Fitting a nanobody to the strands of a YceI family protein

This site asks a binder to cover exposed aromatic and aliphatic side chains on beta strands while accommodating the polar and charged groups around them. The target is a YceI family protein from Cromyomorphaceae's sequence family, possibly a single domain. All structures and outcomes here are computed, and none is measured in the lab.

Target: MKTILTTITAALIAVSTFAGNGDTEKTTHTVNTEKSTIFWTGKKVTGMHTGTLMLKDGTVTVKDGIPVEAMMTMNMTTIEVTDIQDAEMNGKLKGHLHSPDFFSTEENPEGVFKSTSFTPIEGAKDRMPNYTVKGMLTLKGITHEVEFPAFVAVRDNGIVANGKITIDRSKWDIKYGSSSFFEGLGDKVIYDDIDMNFVLSTK

Starting nanobody: QVQLQESGGGLVQAGGSLRLSCAASGSLSEHQIMGWYRQAPGKQRELVAVIQDELILYADSVKGRFTISRDNAKNTVYLQMDSLRPEDTAVYYCNAAKPKNLGNPYWGQGTQVTVSS

A model of the two together, with the target as the first chain:
């Protein structure tokens, strides 16, 4: 009768926690303003208009491959209209968007976005939004919180992101044609929601 | 200087499919923003889709039905249009962004898409 002495080796799974000093480091990436664009859409009862807006500068900061901060300055003087081919009508809408009726870009040449949180979206599919982003948006010197889903990818050669921000322009006192401020507009109503679809790349 | 040439338009029944191509000549960066716009008779030109690298945007009216893609080896951007509706009838234009002049991109000459009921 062989007595087998079973040595129970308690495998202490030594979770060797290496406190890697590099794991706490943040990396800040500068926005490439030539490869980043905001596509705005404004709708009215009788149709819609679309155009572009450029960033002046910005940064995206990551830690351990996770976005932790984004700061964007929009150059409001770069608002362009892209859907109107007639130069005179294009210029009239562009001039109106720059006027005090809308963005008052002479007095308010910059819009500012500063993030406050990046919350992962559970079960995000490839190339679909993977973060819910919150931040503070300043337009015309007025600041309100915005929240939007975004796709953010951290690559070896920088960060790419896209998303759609919908704002209620009435919160920033952009009143022209708004049924939130005026009655009896009929088919001259311009909806308060402005869609901003962005594509963003860093250097 | 960039020249853009669209192809693949035509007449199709509602519910059908078409694939548009936009061949670019000249020097395009593989990172250049490219897009599709459309203009129906009596209407203004509207955004359909934009692509830059892996970043893709669609207009709400086409989301889930249209697919933009890019073949950098062929210098070509595609628009796959499925589940077509009569409302998709338009001239479809390709464009490519100019650096520092996004309001005046390069435009193709357009290709007609007609969707019959």
């Amino acid at each position: 009768m062989k007595t087998i002495l079973t040595t129970i080796t308690a495998a202490l799974i030594a979770v060797s926690t290496f406190a890697g000093n590099g794991d706490t480091e943040k990396t800040t990436h500068t926005v490439n303003t030539e490869k980043s664009t905001i596509f705005w859409t404004g709708k009215k009862v009788t149709g819609m208009h679309t155009g572009t807006l450029m960033l002046k500068d910005g940064t995206v900061t990551v830690k351990d491959g996770i976005p932790v901060e984004a700061m964007m300055t929009m150059n409001m003087t770069t608002i362009e209209v892209t859907d109107i081919q007639d130069a005179e009508m294009n210029g009239k809408l562009k001039g109106h968007l720059h006027s005090p009726d809308f963005f008052s870009t002479e007095e308010n040449p910059e819009g500012v976005f500063k993030s406050t949180s990046f919350t992962p979206i559970e079960g995000a599919k490839d190339r679909m939004p993977n973060y819910t982003v919150k931040g503070m948006l300043t337009l015309k010197g007025i600041t309100h919180e915005v929240e939007f889903p975004a796709f953010v990818a951290v690559r070896d050669n920088g960060i790419v992101a896209n998303g759609k921000i919908t704002i209620d322009r009435s919160k920033w006192d952009i009143k022209y044609g708004s049924s939130s401020f005026f009655e009896g507009l009929g088919d001259k109503v311009i909806y308060d929601d402005i869609d901003m679809n962005f594509v963003l790349s860093t250097k | 200087q960039v020249q853009l040439q669209e192809s693949g338009g035509g007449l199709v029944q509602a519910g059908g499919s078409l694939r548009l191509s936009c061949a670019a000549s000249g020097s395009l960066s593989e990172h250049q923003i490219m897009g599709w716009y459309r203009q129906a008779p009596g209407k203004q030109r509207e955004l359909v889709a934009v692509i830059q690298d892996e970043l893709i945007l669609y207009a709400d009216s086409v989301k889930g039905r249209f697919t933009i893609s890019r073949d950098n080896a062929k210098n070509t951007v595609y628009l796959q249009m499925d589940s077509l509706r009569p409302e998709d009838t338009a001239v479809y234009y390709c464009n490519a962004a100019k650096p520092k002049n996004l309001g005046n991109p390069y435009w193709g000459q357009g290709t007609q898409v007609t969707v019959s009921s």

Numbering runs sequentially along each chain, without an antibody scheme. Every edit is in the binder, and each mutant is built on the running best.

The first mutant has V to E at position 50 and L to I at position 55, both in CDR2. V50 rests on target F39, and L55 on target V160, A161 and V199. Predicted affinity stands below that of the running best, the starting design. No reliable pose emerges. A carboxylate may sit poorly against F39, but either edit could be responsible.

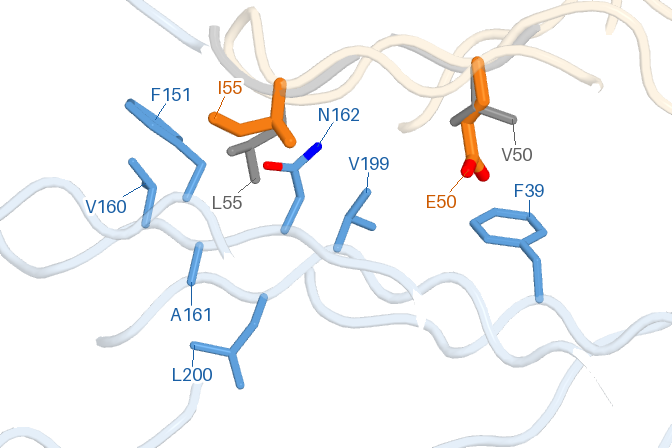
V to E at position 50 and L to I at position 55, overlaid on the earlier pose near target F39, V160, A161 and V199, with old side chains gray, new ones orange and target residues blue. The close-ups each come from a single predicted structure, whose polar contacts are dashed; the text goes by what most predictions agree on, which may be fewer bonds.

Next come V to T at position 50, against target F39, and P to T at position 99, a CDR3 residue with no consistent contact. Predicted affinity for this mutant goes down. Its placement is uncertain. Threonine puts a hydroxyl where valine has a methyl, which may weaken nonpolar packing, though losing proline could also loosen CDR3.

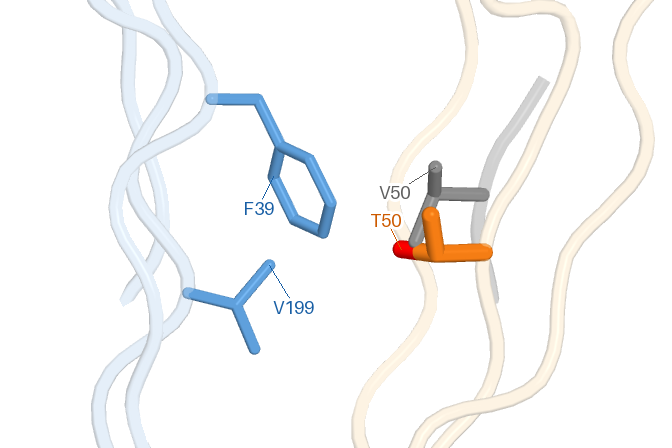
V to T at position 50, with target F39 and V199.

Another mutant combines I to V at position 33 with V to G at position 50. I33, in CDR1, grazes target T37 and F39, while V50 lies against F39. The takeaway is that predicted binding deteriorates. The model cannot settle on a pose. Both edits remove carbon near F39, possibly leaving its ring poorly covered.

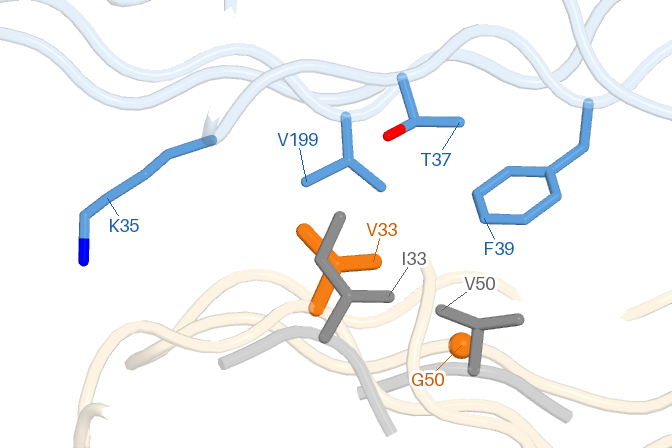
I to V at position 33 and V to G at position 50, with target T37 and F39.

Now the edits are L to Q at position 57 and K to H at position 100. L57, in CDR2, contacts target F39, N197 and V199, and K100, in CDR3, brushes target E34. Modelled affinity falls short of the running best, with no dependable pose. An amide on the nonpolar patch could be costly, as could losing a positive charge near E34.

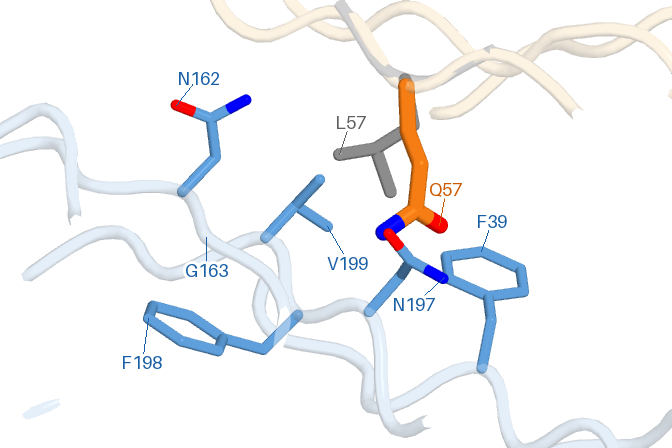
L to Q at position 57, overlaid on the earlier pose near target F39, N197 and V199.

Q to D at position 52 changes a CDR2 residue that lies against target K35 and hydrogen bonds to its backbone. Predicted affinity drops, and the binder's position is unresolved. Aspartate is shorter and cannot donate a hydrogen bond, so it may be unable to replace the amide, even with a lysine nearby.

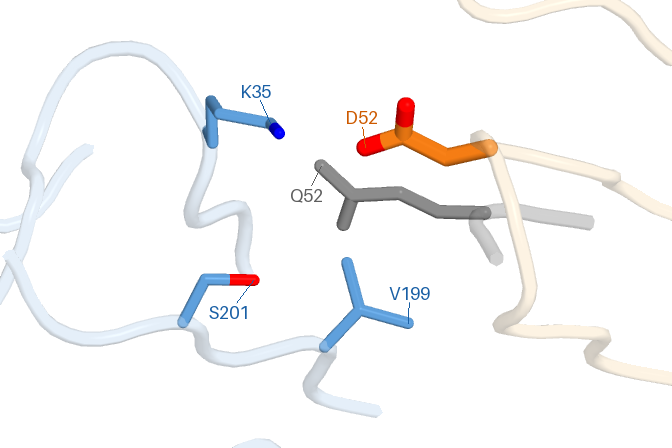
Q to D at position 52, with target K35, V199 and S201.

The following mutant pairs V to I at position 50, against target F39, with L to K at position 102, where the CDR3 leucine touches target T37 and M54. In short, binding is expected to weaken. Again there is no trustworthy pose. A charge beside M54 or crowding at F39 could explain it, and the starting design remains the running best.

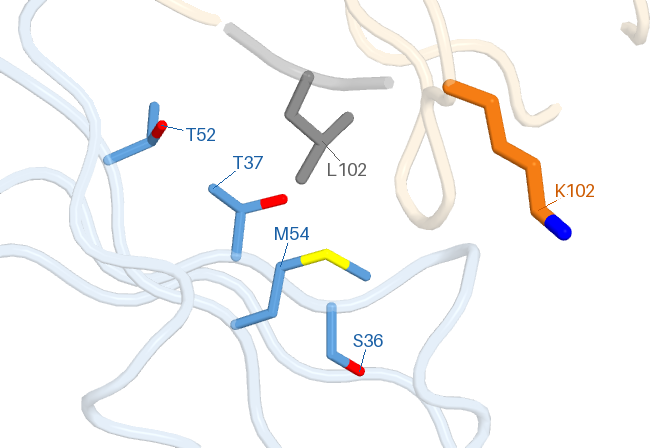
L to K at position 102, overlaid on the earlier pose near target T37 and M54.

Q to D at position 32 alters a CDR1 residue that makes no lasting contact with the target. Predicted affinity stands far above that of the running best, and D32 is carried forward. The aspartate makes no steady contact either. Elsewhere, binder I33 settles onto target T37 and F39, and framework Y37 hydrogen bonds to target T82. Binder L55 leaves target V160, and binder I56 loses its backbone hydrogen bond to target N162. The effect seems indirect, perhaps through the shape of CDR1.

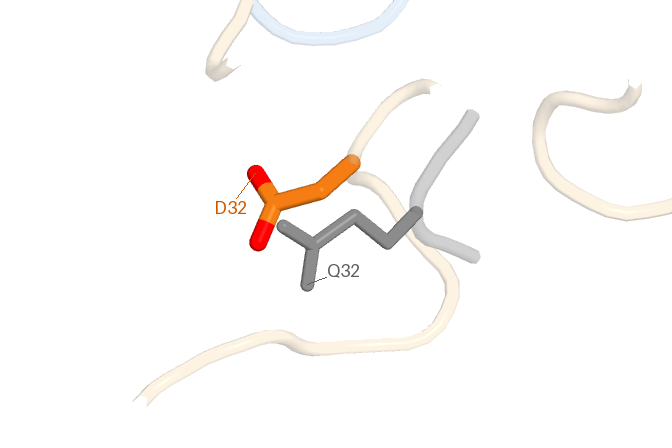
Q to D at position 32, with no target residue near enough to draw.

L to P at position 57 replaces the leucine lying on target F39, N197 and V199. Computed affinity goes up, so P57 joins the running best. Proline touches the same residues, while in the framework W107 picks up target D83 and R45 slips off target Q85. The ring keeps the position nonpolar and may stiffen the backbone, though the local contacts alone do not explain the gain.

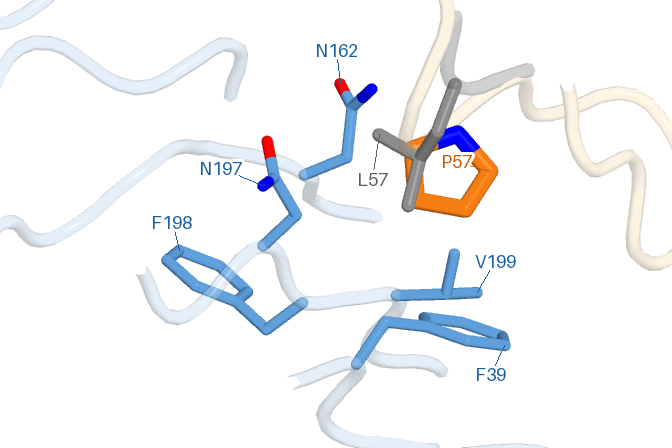
L to P at position 57, with target F39, N197 and V199.

Then comes Q to M at position 52, where the glutamine now hydrogen bonds to target T37. The upshot is that predicted binding deteriorates sharply. No convincing pose is found. Methionine has similar length but no amide, which suggests that reach alone is not enough here.

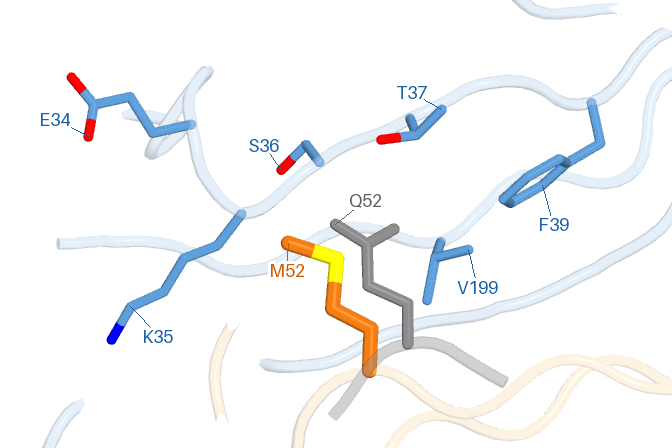
Q to M at position 52, with target K35, T37 and F39.

The next mutant has L to Y at position 55 and P to R at position 99. At this stage L55 touches target V199, and P99 touches target E34. Modelled affinity exceeds that of the running best, and both edits are kept. Y55 spreads across target F39, N162, N197, F198 and V199, hydrogen bonding to N197. R99 hydrogen bonds to the backbone of target T33, E34 and S36 and to T37, and leans on M54. Binder Q52 regains its bond to the target K35 backbone, although binder I33, P57 and K100 each give up some contact. A broad ring suits a strand surface, and arginine's donors suit a loop's exposed carbonyls, but the credit cannot be divided.

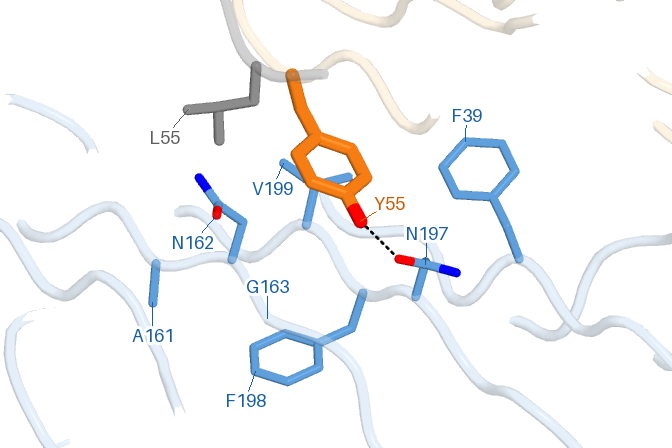
L to Y at position 55, with target F39, N162, N197, F198 and V199.

L to P at position 102 changes a leucine that now sits on target T52 and M54. Predicted affinity goes down steeply. Proline keeps those contacts and adds target E80, and binder R99 now packs against target E34. However, the hydrogen bonds from binder Q52 to the target K35 backbone and from R99 to target T37 disappear. Proline may bend CDR3 enough to disturb this network.

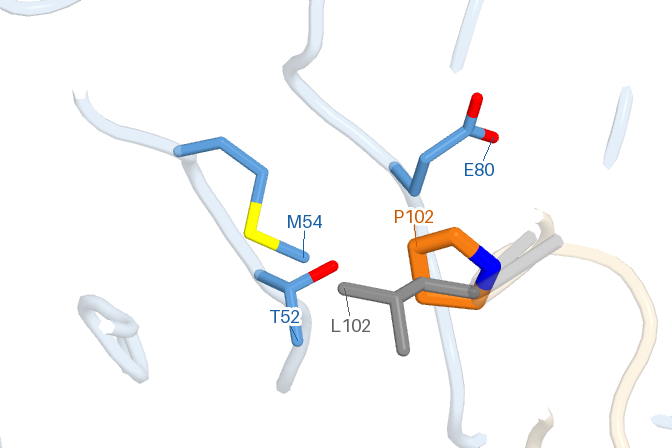
L to P at position 102, with target T52, M54 and E80.

Y to F at position 55 comes together with P to I at position 57. Y55 covers the patch around target F39 and V199 and hydrogen bonds to N197, while P57 touches target F39 and N197. Here, predicted binding improves, and both edits enter the running best. F55 lies on target V160, A161, N162 and V199, and I57 keeps proline's partners. Without its hydroxyl, the ring may fit this largely nonpolar spot better, though isoleucine could contribute too.

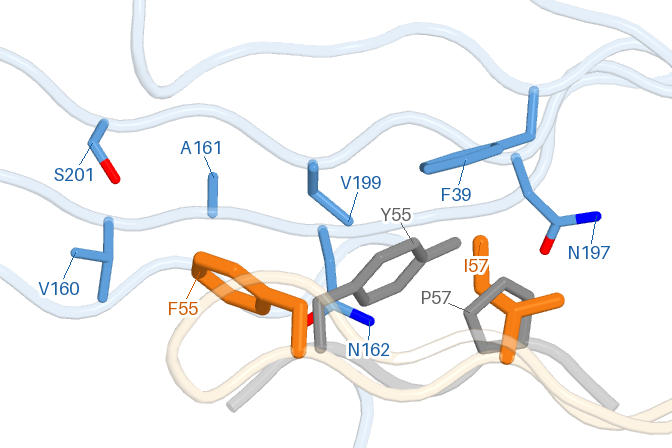
Y to F at position 55 and P to I at position 57, with target F39, V160, A161, N162, N197 and V199.

A further mutant makes Q to N at position 52 and R to Q at position 99. Q52 hydrogen bonds to target T37 and the K35 backbone. R99 bonds to T37 and the backbone of target T33, E34 and S36, and touches M54. Computed affinity lands far below the running best. N52 has no stable contact, Q99 only skims target E34 and T37, and binder F55 shifts from target V160, A161 and N162 toward F39. Both replacements are probably too short to sustain the hydrogen bonds.

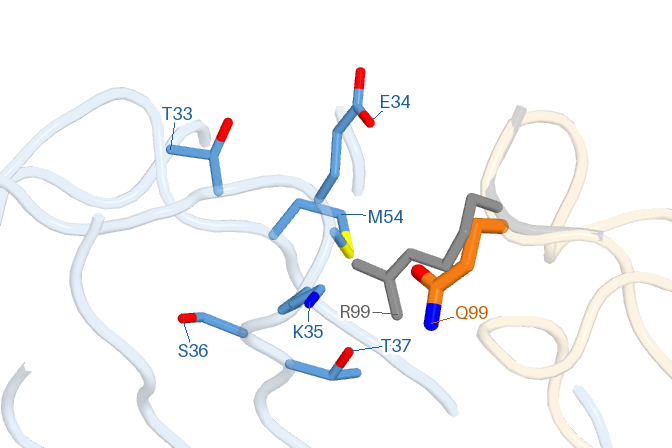
R to Q at position 99, with target T33, E34, S36, T37 and M54.

Q to M at position 52 is next combined with F to Y at position 55. Q52 bonds to target K35 and T37, and F55 covers target V160, A161, N162 and V199. Predicted affinity falls heavily. M52 rests on target T37 and V199 without hydrogen bonding, and Y55 retains only N162 and V199. Methionine's earlier result on its own makes the lost amide a likely cause, though the added hydroxyl may share the blame.

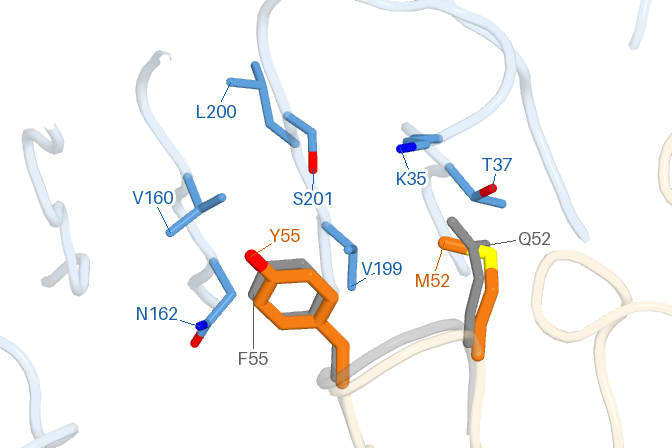
Q to M at position 52 and F to Y at position 55, with target K35, T37, N162 and V199.

L to P at position 102 returns, now alongside F55 and I57, with the leucine still on target T52 and M54. The result is weaker expected binding. Proline touches only T52. Binder Q52 loses its bond to the target K35 backbone, and binder R99 loses those to target T37 and the S36 backbone. As before, proline appears to unsettle hydrogen bonds beyond its own position.

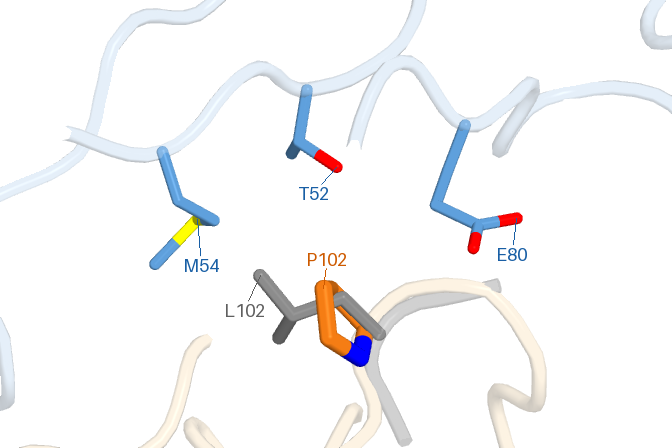
L to P at position 102, with target T52, M54 and E80.

The overall best carries D32, F55, I57 and R99. Its modelled interface is confident, and its predicted binding is far better than the starting design's.

Final nanobody: QVQLQESGGGLVQAGGSLRLSCAASGSLSEHDIMGWYRQAPGKQRELVAVIQDEFIIYADSVKGRFTISRDNAKNTVYLQMDSLRPEDTAVYYCNAAKRKNLGNPYWGQGTQVTVSS

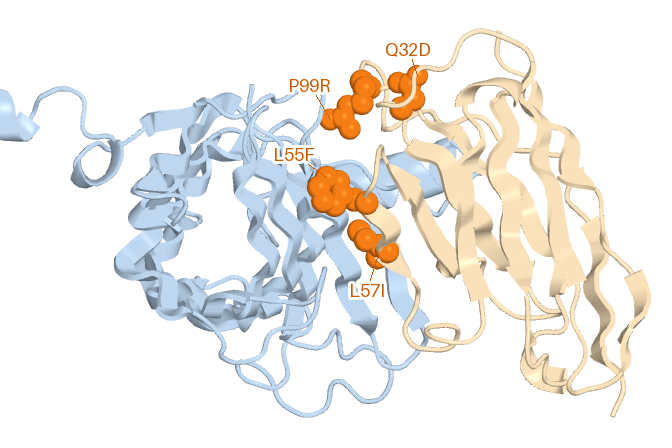
The final complex, with the target pale blue, the binder pale orange and side chains that differ from the start as orange spheres.

For this target, the predictions favor nonpolar cover on the strands and long hydrogen bonding side chains at the neighboring loop. Binder I33, V50 and I57 cover target F39, an aromatic ring at binder position 55 covers target V160, A161 and V199, and binder L102 rests on target T52 and M54. Binder Q52 and R99 supply donors to target T37 and the backbone from T33 to S36. Aspartate is favored at binder position 32 despite making no steady contact. Binder E54 pairs with target R155, and framework Y37, R45 and W107 meet the target's T82 to Q85 loop, although these residues are never varied.

The predictions argue against losing the glutamine at binder position 52, shortening it together with R99, or putting proline at 102. They also lean against replacing V50 or making position 57 polar, though those edits only ever appear alongside others.